The target is the ATP synthase epsilon chain from Commensalibacter.

Target sequence: MSIQLEIVSPEKVVVSQQVDMAVLPGLEGDIAAMEGHVPMILLLRGGVIHLYVGDKITDSFFVESGFAEMKETGCTVLAKEVKKLDELSEEVATKLLADLEESFKEAAKGNDAERQRELIDEMQNAQVMLELATSVKK

Starting nanobody, numbered sequentially along the chain: EVQLVESGGGLVQPGGSLTLSCAASGSDISDDLLAWYRQAPGKKRELVAGINDEGLTVYADSVKGRFTISRDNAKNSVYLQMNSLRAEDTAVYYCAVLLYRGPLSLHWGQGTLVTVSS

Predicted structure:
């Protein structure tokens, strides 16, 4: 039994495939999309979507934020940023976080409040990516 | 191919109401997922509300109970009724559609400005 999963970013369709289940990072907690699920639409937090074939996770994707529509035989995720989890690395996430921290220090010196707010959001997402990258390496 | 045009923005006092409209042309959006987003100065674009083809809705916590998204498929349009407006609702509001026509495609309007100020 399977559902059609679509994960879409502003630039492209990142995933379009049949899966047995997708676990989504809903704001109220993780939720499974699978055949027969009651139709719903929900907000997503930054986190990981796990794709299952049988009992096994076959792919995982980090999503920054977005929302999902779940239907009986399909699930569509609209996400701001989508990255396949195996493309994340602790080294890349650490470097990104360090670069963002330096940019924040420069924006603070320039008293650029708008830029500071943007950078805080970017640093929060980078921290989630770092945590996920270290968890995957377990 | 699809064009989205928002309208209805403007200046309104706190506690006031506005109705935003988004008209689509070039494609029928009756079967598609529709949403309103907003972007305040210095902030990231954020979801306000979404509605699917069956009428199921989602709202950001900050607008729940005050805003209502609706669709009128005969007019190929989506609406956002905004009540009890607050200063923090000041933003450019954008409509979006996820078109389900062979390849999926995400489309945005140009935005309409809402200013809530006394």
């Amino acid at each position: 039994m399977s559902i059609q999963l679509e994960i879409v970013s502003p630039e492209k369709v990142v995933v379009s495939q049949q899966v047995d289940m997708a676990v989504l990072p809903g704001l109220e907690g993780d939720i499974a999309a699978m055949e027969g699920h009651v139709p719903m639409i929900l907000l997503l937090r930054g986190g990981v979507i796990h794709l299952y074939v049988g009992d096994k996770i076959t792919d995982s994707f980090f999503v920054e934020s977005g929302f999902a529509e779940m239907k009986e035989t399909g699930c569509t995720v609209l996400a701001k940023e989508v990255k396949k989890l195996d493309e994340l690395s602790e080294e890349v996430a650490t470097k990104l976080l360090a670069d963002l921290e330096e940019s924040f220090k420069e924006a603070a010196k320039g008293n650029d409040a708008e830029r500071q707010r943007e950078l805080i959001d970017e640093m929060q997402n980078a921290q989630v990516m770092l945590e996920l990258a270290t968890s995957v390496k377990k | 191919e699809v064009q989205l045009v928002e309208s209805g923005g403007g200046l309104v006092q706190p506690g006031g109401s506005l109705t935003l409209s988004c008209a689509a042309s070039g494609s029928d959006i009756s079967d598609d997922l529709l949403a309103w987003y907003r972007q305040a100065p210095g902030k990231k674009r954020e979801l306000v509300a979404g509605i699917n083809d069956e009428g199921l809705t989602v709202y950001a916590d900050s607008v729940k109970g005050r805003f209502t998204i609706s669709r009128d498929n005969a007019k190929n349009s989506v609406y956002l009724q905004m009540n009890s407006l607050r200063a923090e609702d000041t933003a450019v509001y954008y409509c979006a559609v996820l078109l389900y026509r062979g390849p999926l495609s995400l489309h945005w309007g140009q935005g309409t400005l809402v200013t809530v100020s006394s």

All structures and binding effects described here come from computational predictions, not measurements.

## Variant 1: Y100L

For Y100L, the model expects binding to fall. The binder's Tyr100, in CDR3, only grazes target Thr76, too little contact to explain the loss. The leucine variant cannot be placed reliably on the target, so the starting nanobody remains the parent sequence, the design on which further mutations are made.

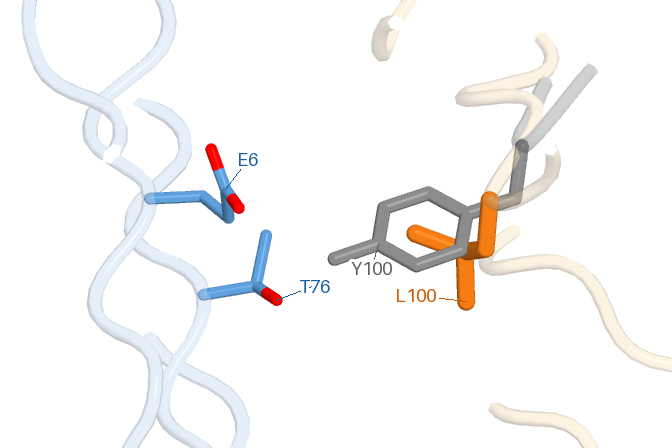
Y100L near target Glu6 and Thr76, with the old side chain gray, the new one orange and target residues blue. Dashes in these pictures mark polar contacts in a single prediction; the text follows the consensus of the predictions, so the two can differ.

## Variant 2: E54G

When E54G is introduced into the parent sequence, predicted binding holds about steady. Glu54 in CDR2 merely brushes target Pro39, and glycine makes no lasting contact. Some packing shifts elsewhere, but this side chain appears dispensable. The mutation is not kept.

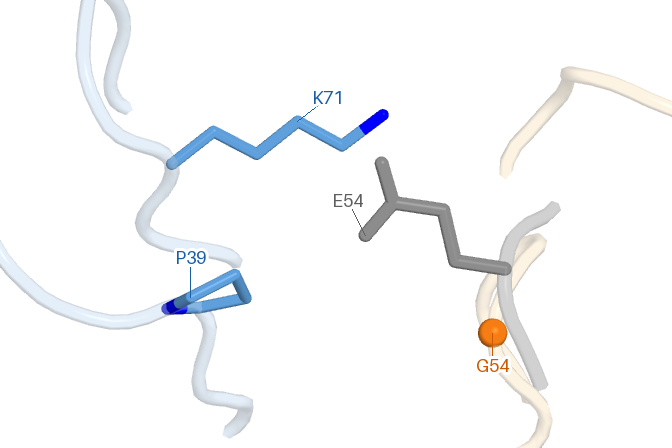
E54G beside target Pro39 and Lys71.

## Variant 3: L106S

Predicted affinity for the L106S variant goes down. Leu106 in CDR3 rests against target Pro10 and Leu78. Small, polar serine probably covers this nonpolar patch poorly, although the modelled complex is too uncertain to show it. Leucine stays.

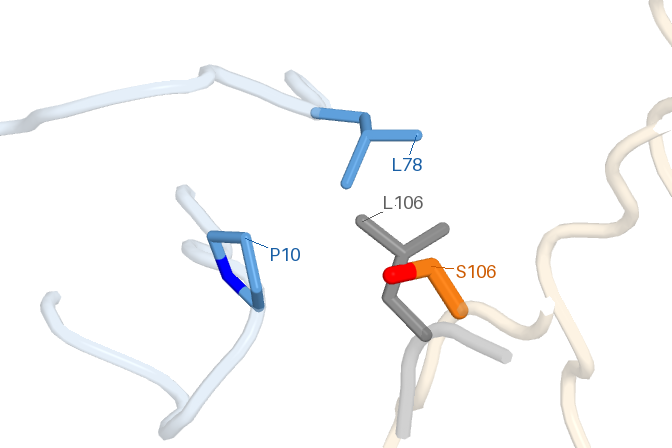
L106S with target Pro10 and Leu78.

## Variant 4: N52D

Where N52D is made, computed affinity drops sharply. Asn52 in CDR2 lies against target Glu69 and hydrogen-bonds to it. The variant has no reliable pose, but chemistry suggests a cause: aspartate keeps the shape while replacing a hydrogen-bond donor with a negative charge, facing another carboxylate. Asparagine stays.

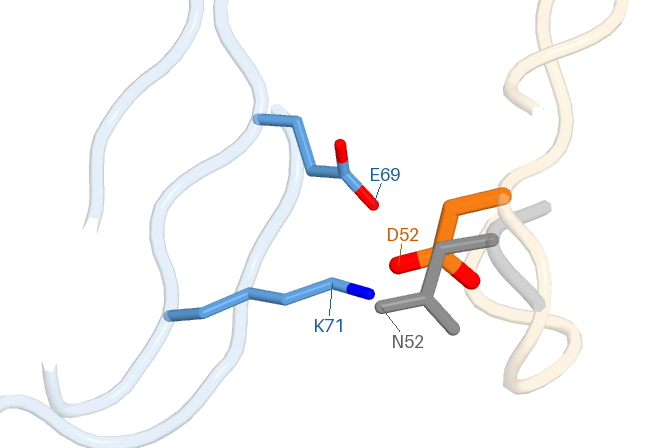
N52D near target Glu69 and Lys71.

## Variant 5: V58G/L98Y

For binding to the target, V58G/L98Y is predicted to be harmful. Val58 in CDR2 covers target Ile41, Leu42 and Leu43, while Leu98 in CDR3 meets target Val8 and Leu78. Glycine may leave a gap, or tyrosine may crowd its site. With two mutations and no dependable structure, the causes cannot be separated. Both are dropped.

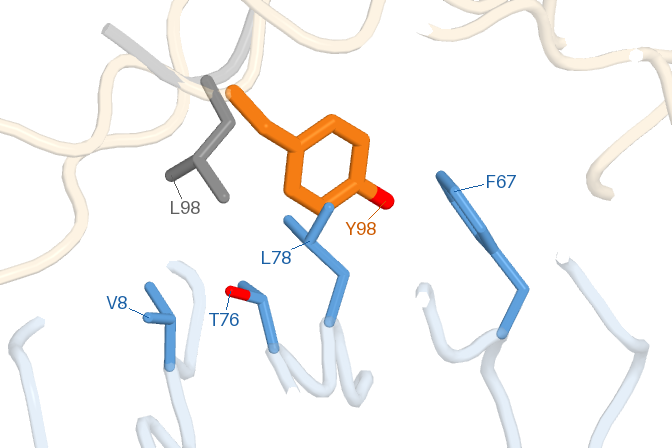
L98Y, laid onto the earlier design's pose, among target Val8, Phe67, Thr76 and Leu78.

## Variant 6: L56V/L104I

The likely effect of L56V/L104I is weaker binding, according to the model. Leu56 in CDR2 contacts target Pro39 and Met40, and Leu104 in CDR3 contacts target Glu6 and Val8. Both replacements remain hydrophobic but branch closer to the backbone, so shape may be at fault. The new contacts are uncertain, and the pair is set aside.

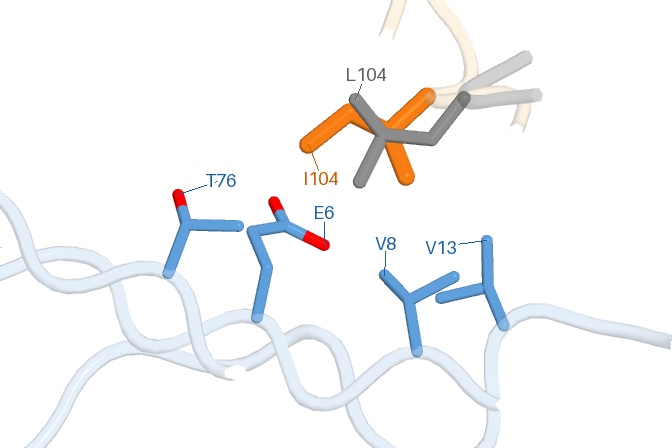
L104I with target Glu6, Val8, Val13 and Thr76.

## Variant 7: Y100F

For Y100F, the model expects binding to hold. Phenylalanine settles against target Thr76, which the CDR3 tyrosine only skims, and binder Val58 gains contact with target Phe67. The hydroxyl seems unnecessary here, but removing it brings no clear benefit. The parent sequence is unchanged.

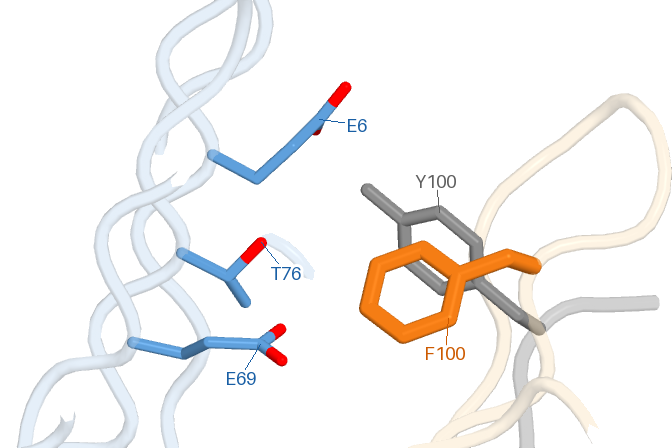
Y100F near target Glu6, Glu69 and Thr76.

## Variant 8: G55D/L104I

When G55D/L104I is introduced, predicted binding improves. Position 55 in CDR2 has no stable target contact before or after. Ile104 in CDR3 stays on target Glu6 but trades target Val8 for Val13. Elsewhere, binder Leu106 picks up target Val8, binder Tyr100 hydrogen-bonds to target Thr76, and binder Val58 exchanges target Leu42 for Phe67.

CDR3 may sit better on the target's strands, though neither mutation can take sole credit. Both enter the parent sequence. Since variant 6 also contains L104I, suspicion there now falls on L56V.

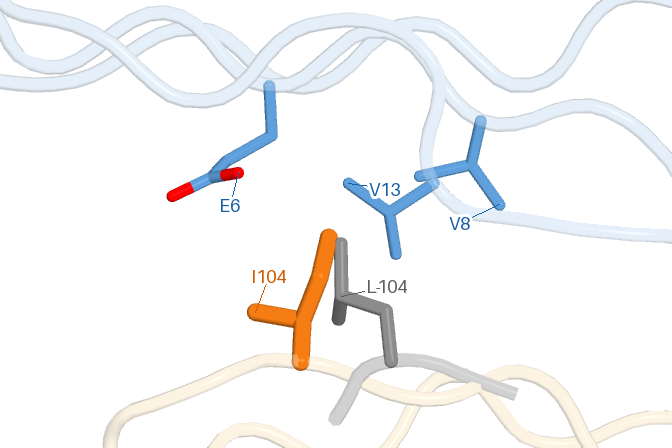
L104I beside target Glu6, Val8 and Val13.

## Variant 9: T57A/L106T

Predicted affinity for the T57A/L106T variant goes down. Position 57 in CDR2 grazes target Ile41 with either side chain. In CDR3, Leu106's packing against target Val8 and Pro10 gives way to glancing threonine contacts with those residues and Ser9. Other contacts shift too, but the echo of L106S suggests that position 106 needs nonpolar bulk. Neither mutation is kept.

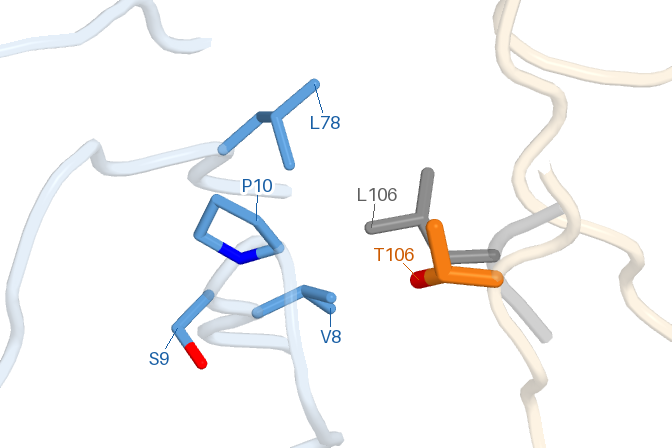
L106T with target Val8, Ser9, Pro10 and Leu78.

## Variant 10: L33T/Y59R

Where L33T/Y59R is made, modelled affinity falls steeply. Leu33 in CDR1 sits on target Phe67 and Leu78, whereas Tyr59 in CDR2 just reaches target Leu43. No convincing complex emerges. Threonine may sacrifice hydrophobic packing, or arginine may bring charge too near a nonpolar surface. Both are discarded.

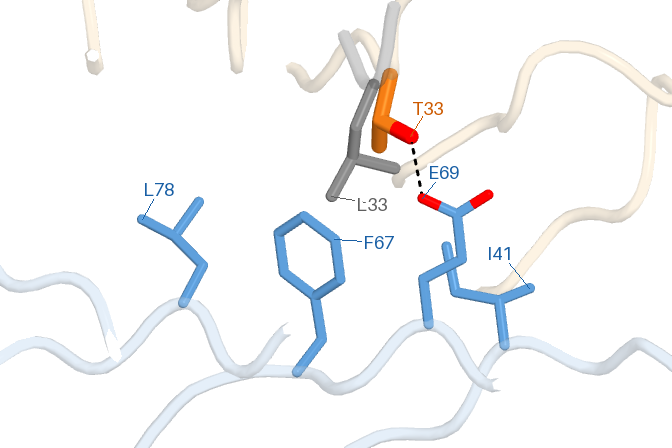
L33T among target Ile41, Phe67, Glu69 and Leu78.

## Variant 11: T57V

T57V is predicted to matter little for binding. Threonine and the similarly shaped valine both brush target Ile41, so this CDR2 position probably offers little surface to bury. Binder Leu33 loses target Leu78 without evident cost. Threonine stays.

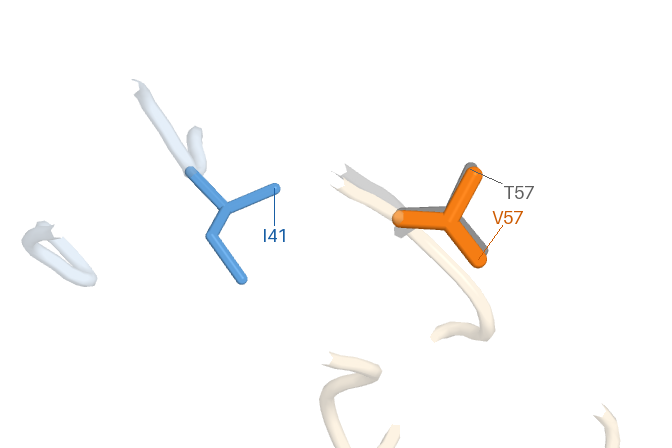
T57V beside target Ile41.

## Variant 12: Y59F/Y100E

With Y59F/Y100E, binding is expected to be neither stronger nor weaker. Binder residue 59 stays at the fringe of target Leu43. In the parent sequence, Tyr100 hydrogen-bonds to target Glu69 and Thr76. Glutamate keeps the Thr76 bond but puts a like charge near Glu69, and the contacts do not explain why this is tolerated. Neither mutation is carried forward.

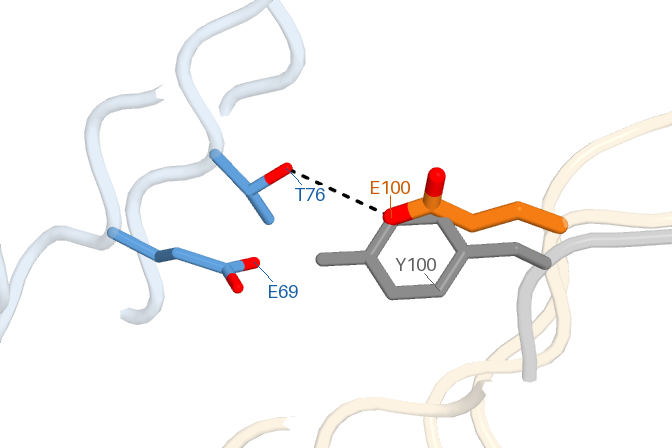
Y100E with target Glu69 and Thr76.

## Variant 13: L56V/Y59F

For L56V/Y59F, the model expects binding to fall sharply. Binder Leu56 spans target Pro39, Met40 and Ile41 in the parent sequence, and the variant cannot be positioned with confidence. The peripheral Y59F is tolerated in variant 12, while L56V now appears in two losses, so the shorter valine probably fails to reach across this patch. The pair is rejected.

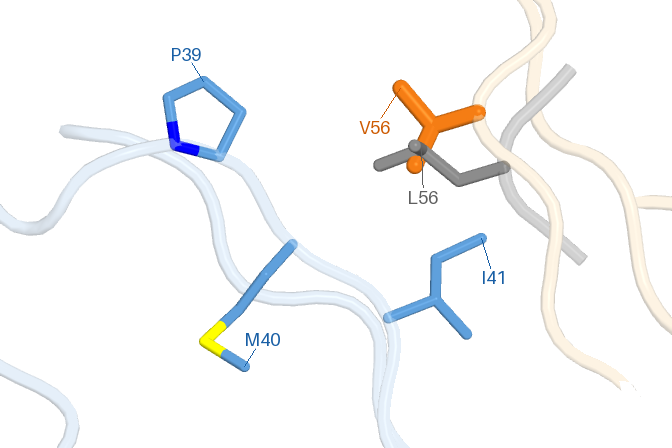
L56V against target Pro39, Met40 and Ile41.

## Variant 14: E54D/L56F

When E54D/L56F is introduced, predicted binding declines severely. The binding geometry of this CDR2 variant is unresolved. Because position 54 accepts even glycine in variant 2, L56F is the likelier cause: a rigid ring may not fit where leucine lies along target Pro39, Met40 and Ile41. The parent sequence stands.

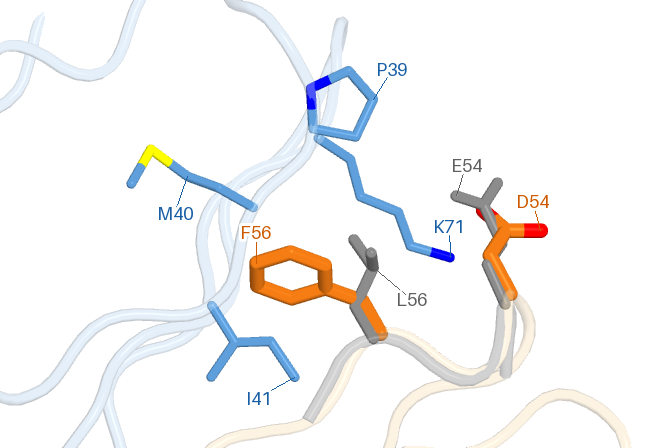
E54D/L56F near target Pro39, Met40, Ile41 and Lys71.

## Variant 15: Y100R

Predicted affinity for the Y100R variant goes up. The CDR3 tyrosine's hydrogen bonds to target Glu69 and Thr76 give way to a salt bridge with Glu69. That pairing plausibly outweighs repulsion from nearby target Lys71, although the tolerance of glutamate in variant 12 warns against reasoning from charge alone. Y100R joins the parent sequence.

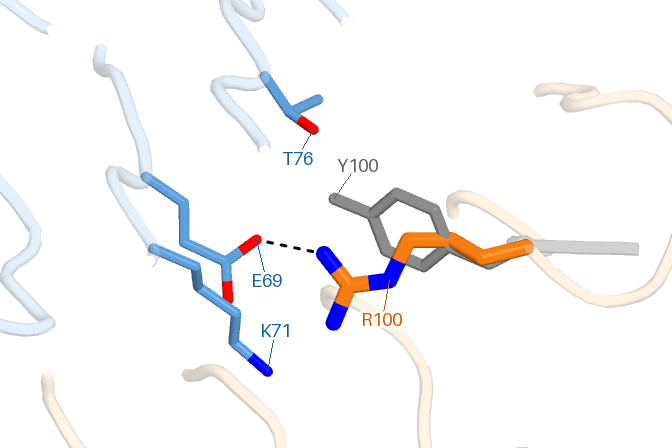
Y100R with target Glu69, Lys71 and Thr76.

## Variant 16: G50A

Where G50A is made, computed affinity climbs. Gly50 in CDR2 scarcely meets target Ile41, whereas alanine presses against target Phe67. The added methyl group probably fills a small space beside the ring, and the gain comes even as binder Leu33 and Leu98 lose their packing against target Leu78. G50A is kept.

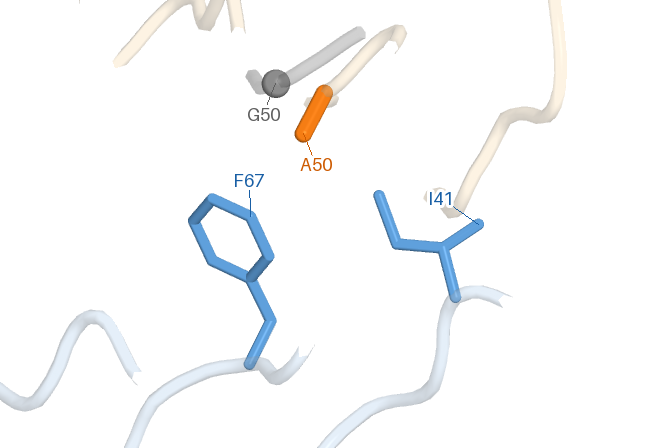
G50A beside target Ile41 and Phe67.

## Variant 17: V58I/Y59F

For binding to the target, V58I/Y59F is predicted to be roughly neutral. In CDR2, Ile58 covers the same target residues as valine (Ile41, Leu42, Leu43 and Phe67), and residue 59 remains marginal. The extra carbon apparently finds nothing new to bury, and neither mutation is adopted.

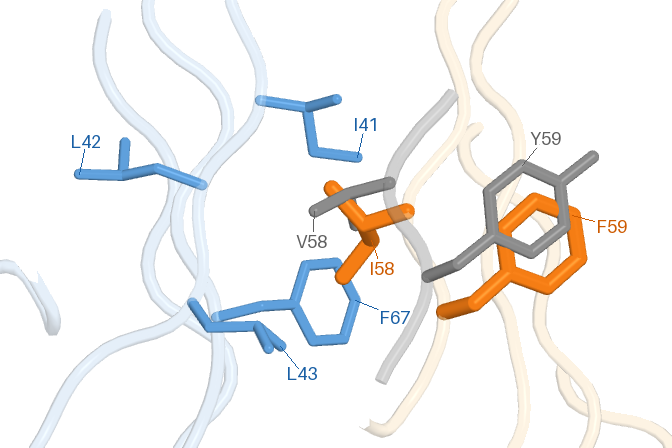
V58I/Y59F with target Ile41, Leu42, Leu43 and Phe67.

## The resulting design

The best design is G50A/G55D/Y100R/L104I. It is predicted to bind far better than the starting nanobody, with moderate confidence in the modelled interface.

Final sequence: EVQLVESGGGLVQPGGSLTLSCAASGSDISDDLLAWYRQAPGKKRELVAAINDEDLTVYADSVKGRFTISRDNAKNSVYLQMNSLRAEDTAVYYCAVLLRRGPISLHWGQGTLVTVSS

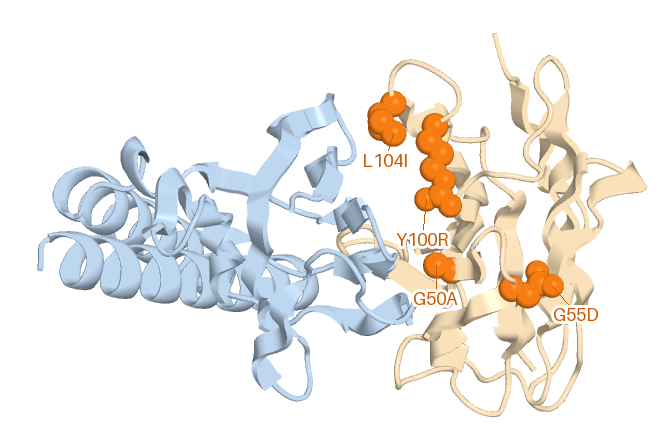
The final complex, with the target pale blue, the binder pale orange and the side chains that differ from the start as orange spheres.

## What this target wants

The predictions favor closely fitted hydrophobic side chains over the target's strands. Target Phe67 is central, surrounded by binder Leu33, Leu47, Ala50 and Val58. Valine or isoleucine at binder position 58 also covers target Ile41 through Leu43, while leucine at 56 suits target Pro39 and Met40. In CDR3, Leu98, Ile104 and Leu106 together cover target Glu6, Val8, Pro10, Val13 and Leu78, with framework Trp108 also resting on Pro10.

Among polar contacts, the predictions favor two binder partners for target Glu69: neutral Asn52 for a hydrogen bond and positive Arg100 for a salt bridge. Binder Lys44 and Asp53 pair with target Glu64 and Lys71, respectively, though no variant tests them.

The changes to avoid are aspartate at binder position 52, leucine at 100, small polar residues at 106 and, probably, valine or phenylalanine at 56. V58G/L98Y and L33T/Y59R are disfavored as pairs. E54G, T57V and Y59F, at the edge of the interface, appear tolerated but offer no predicted gain.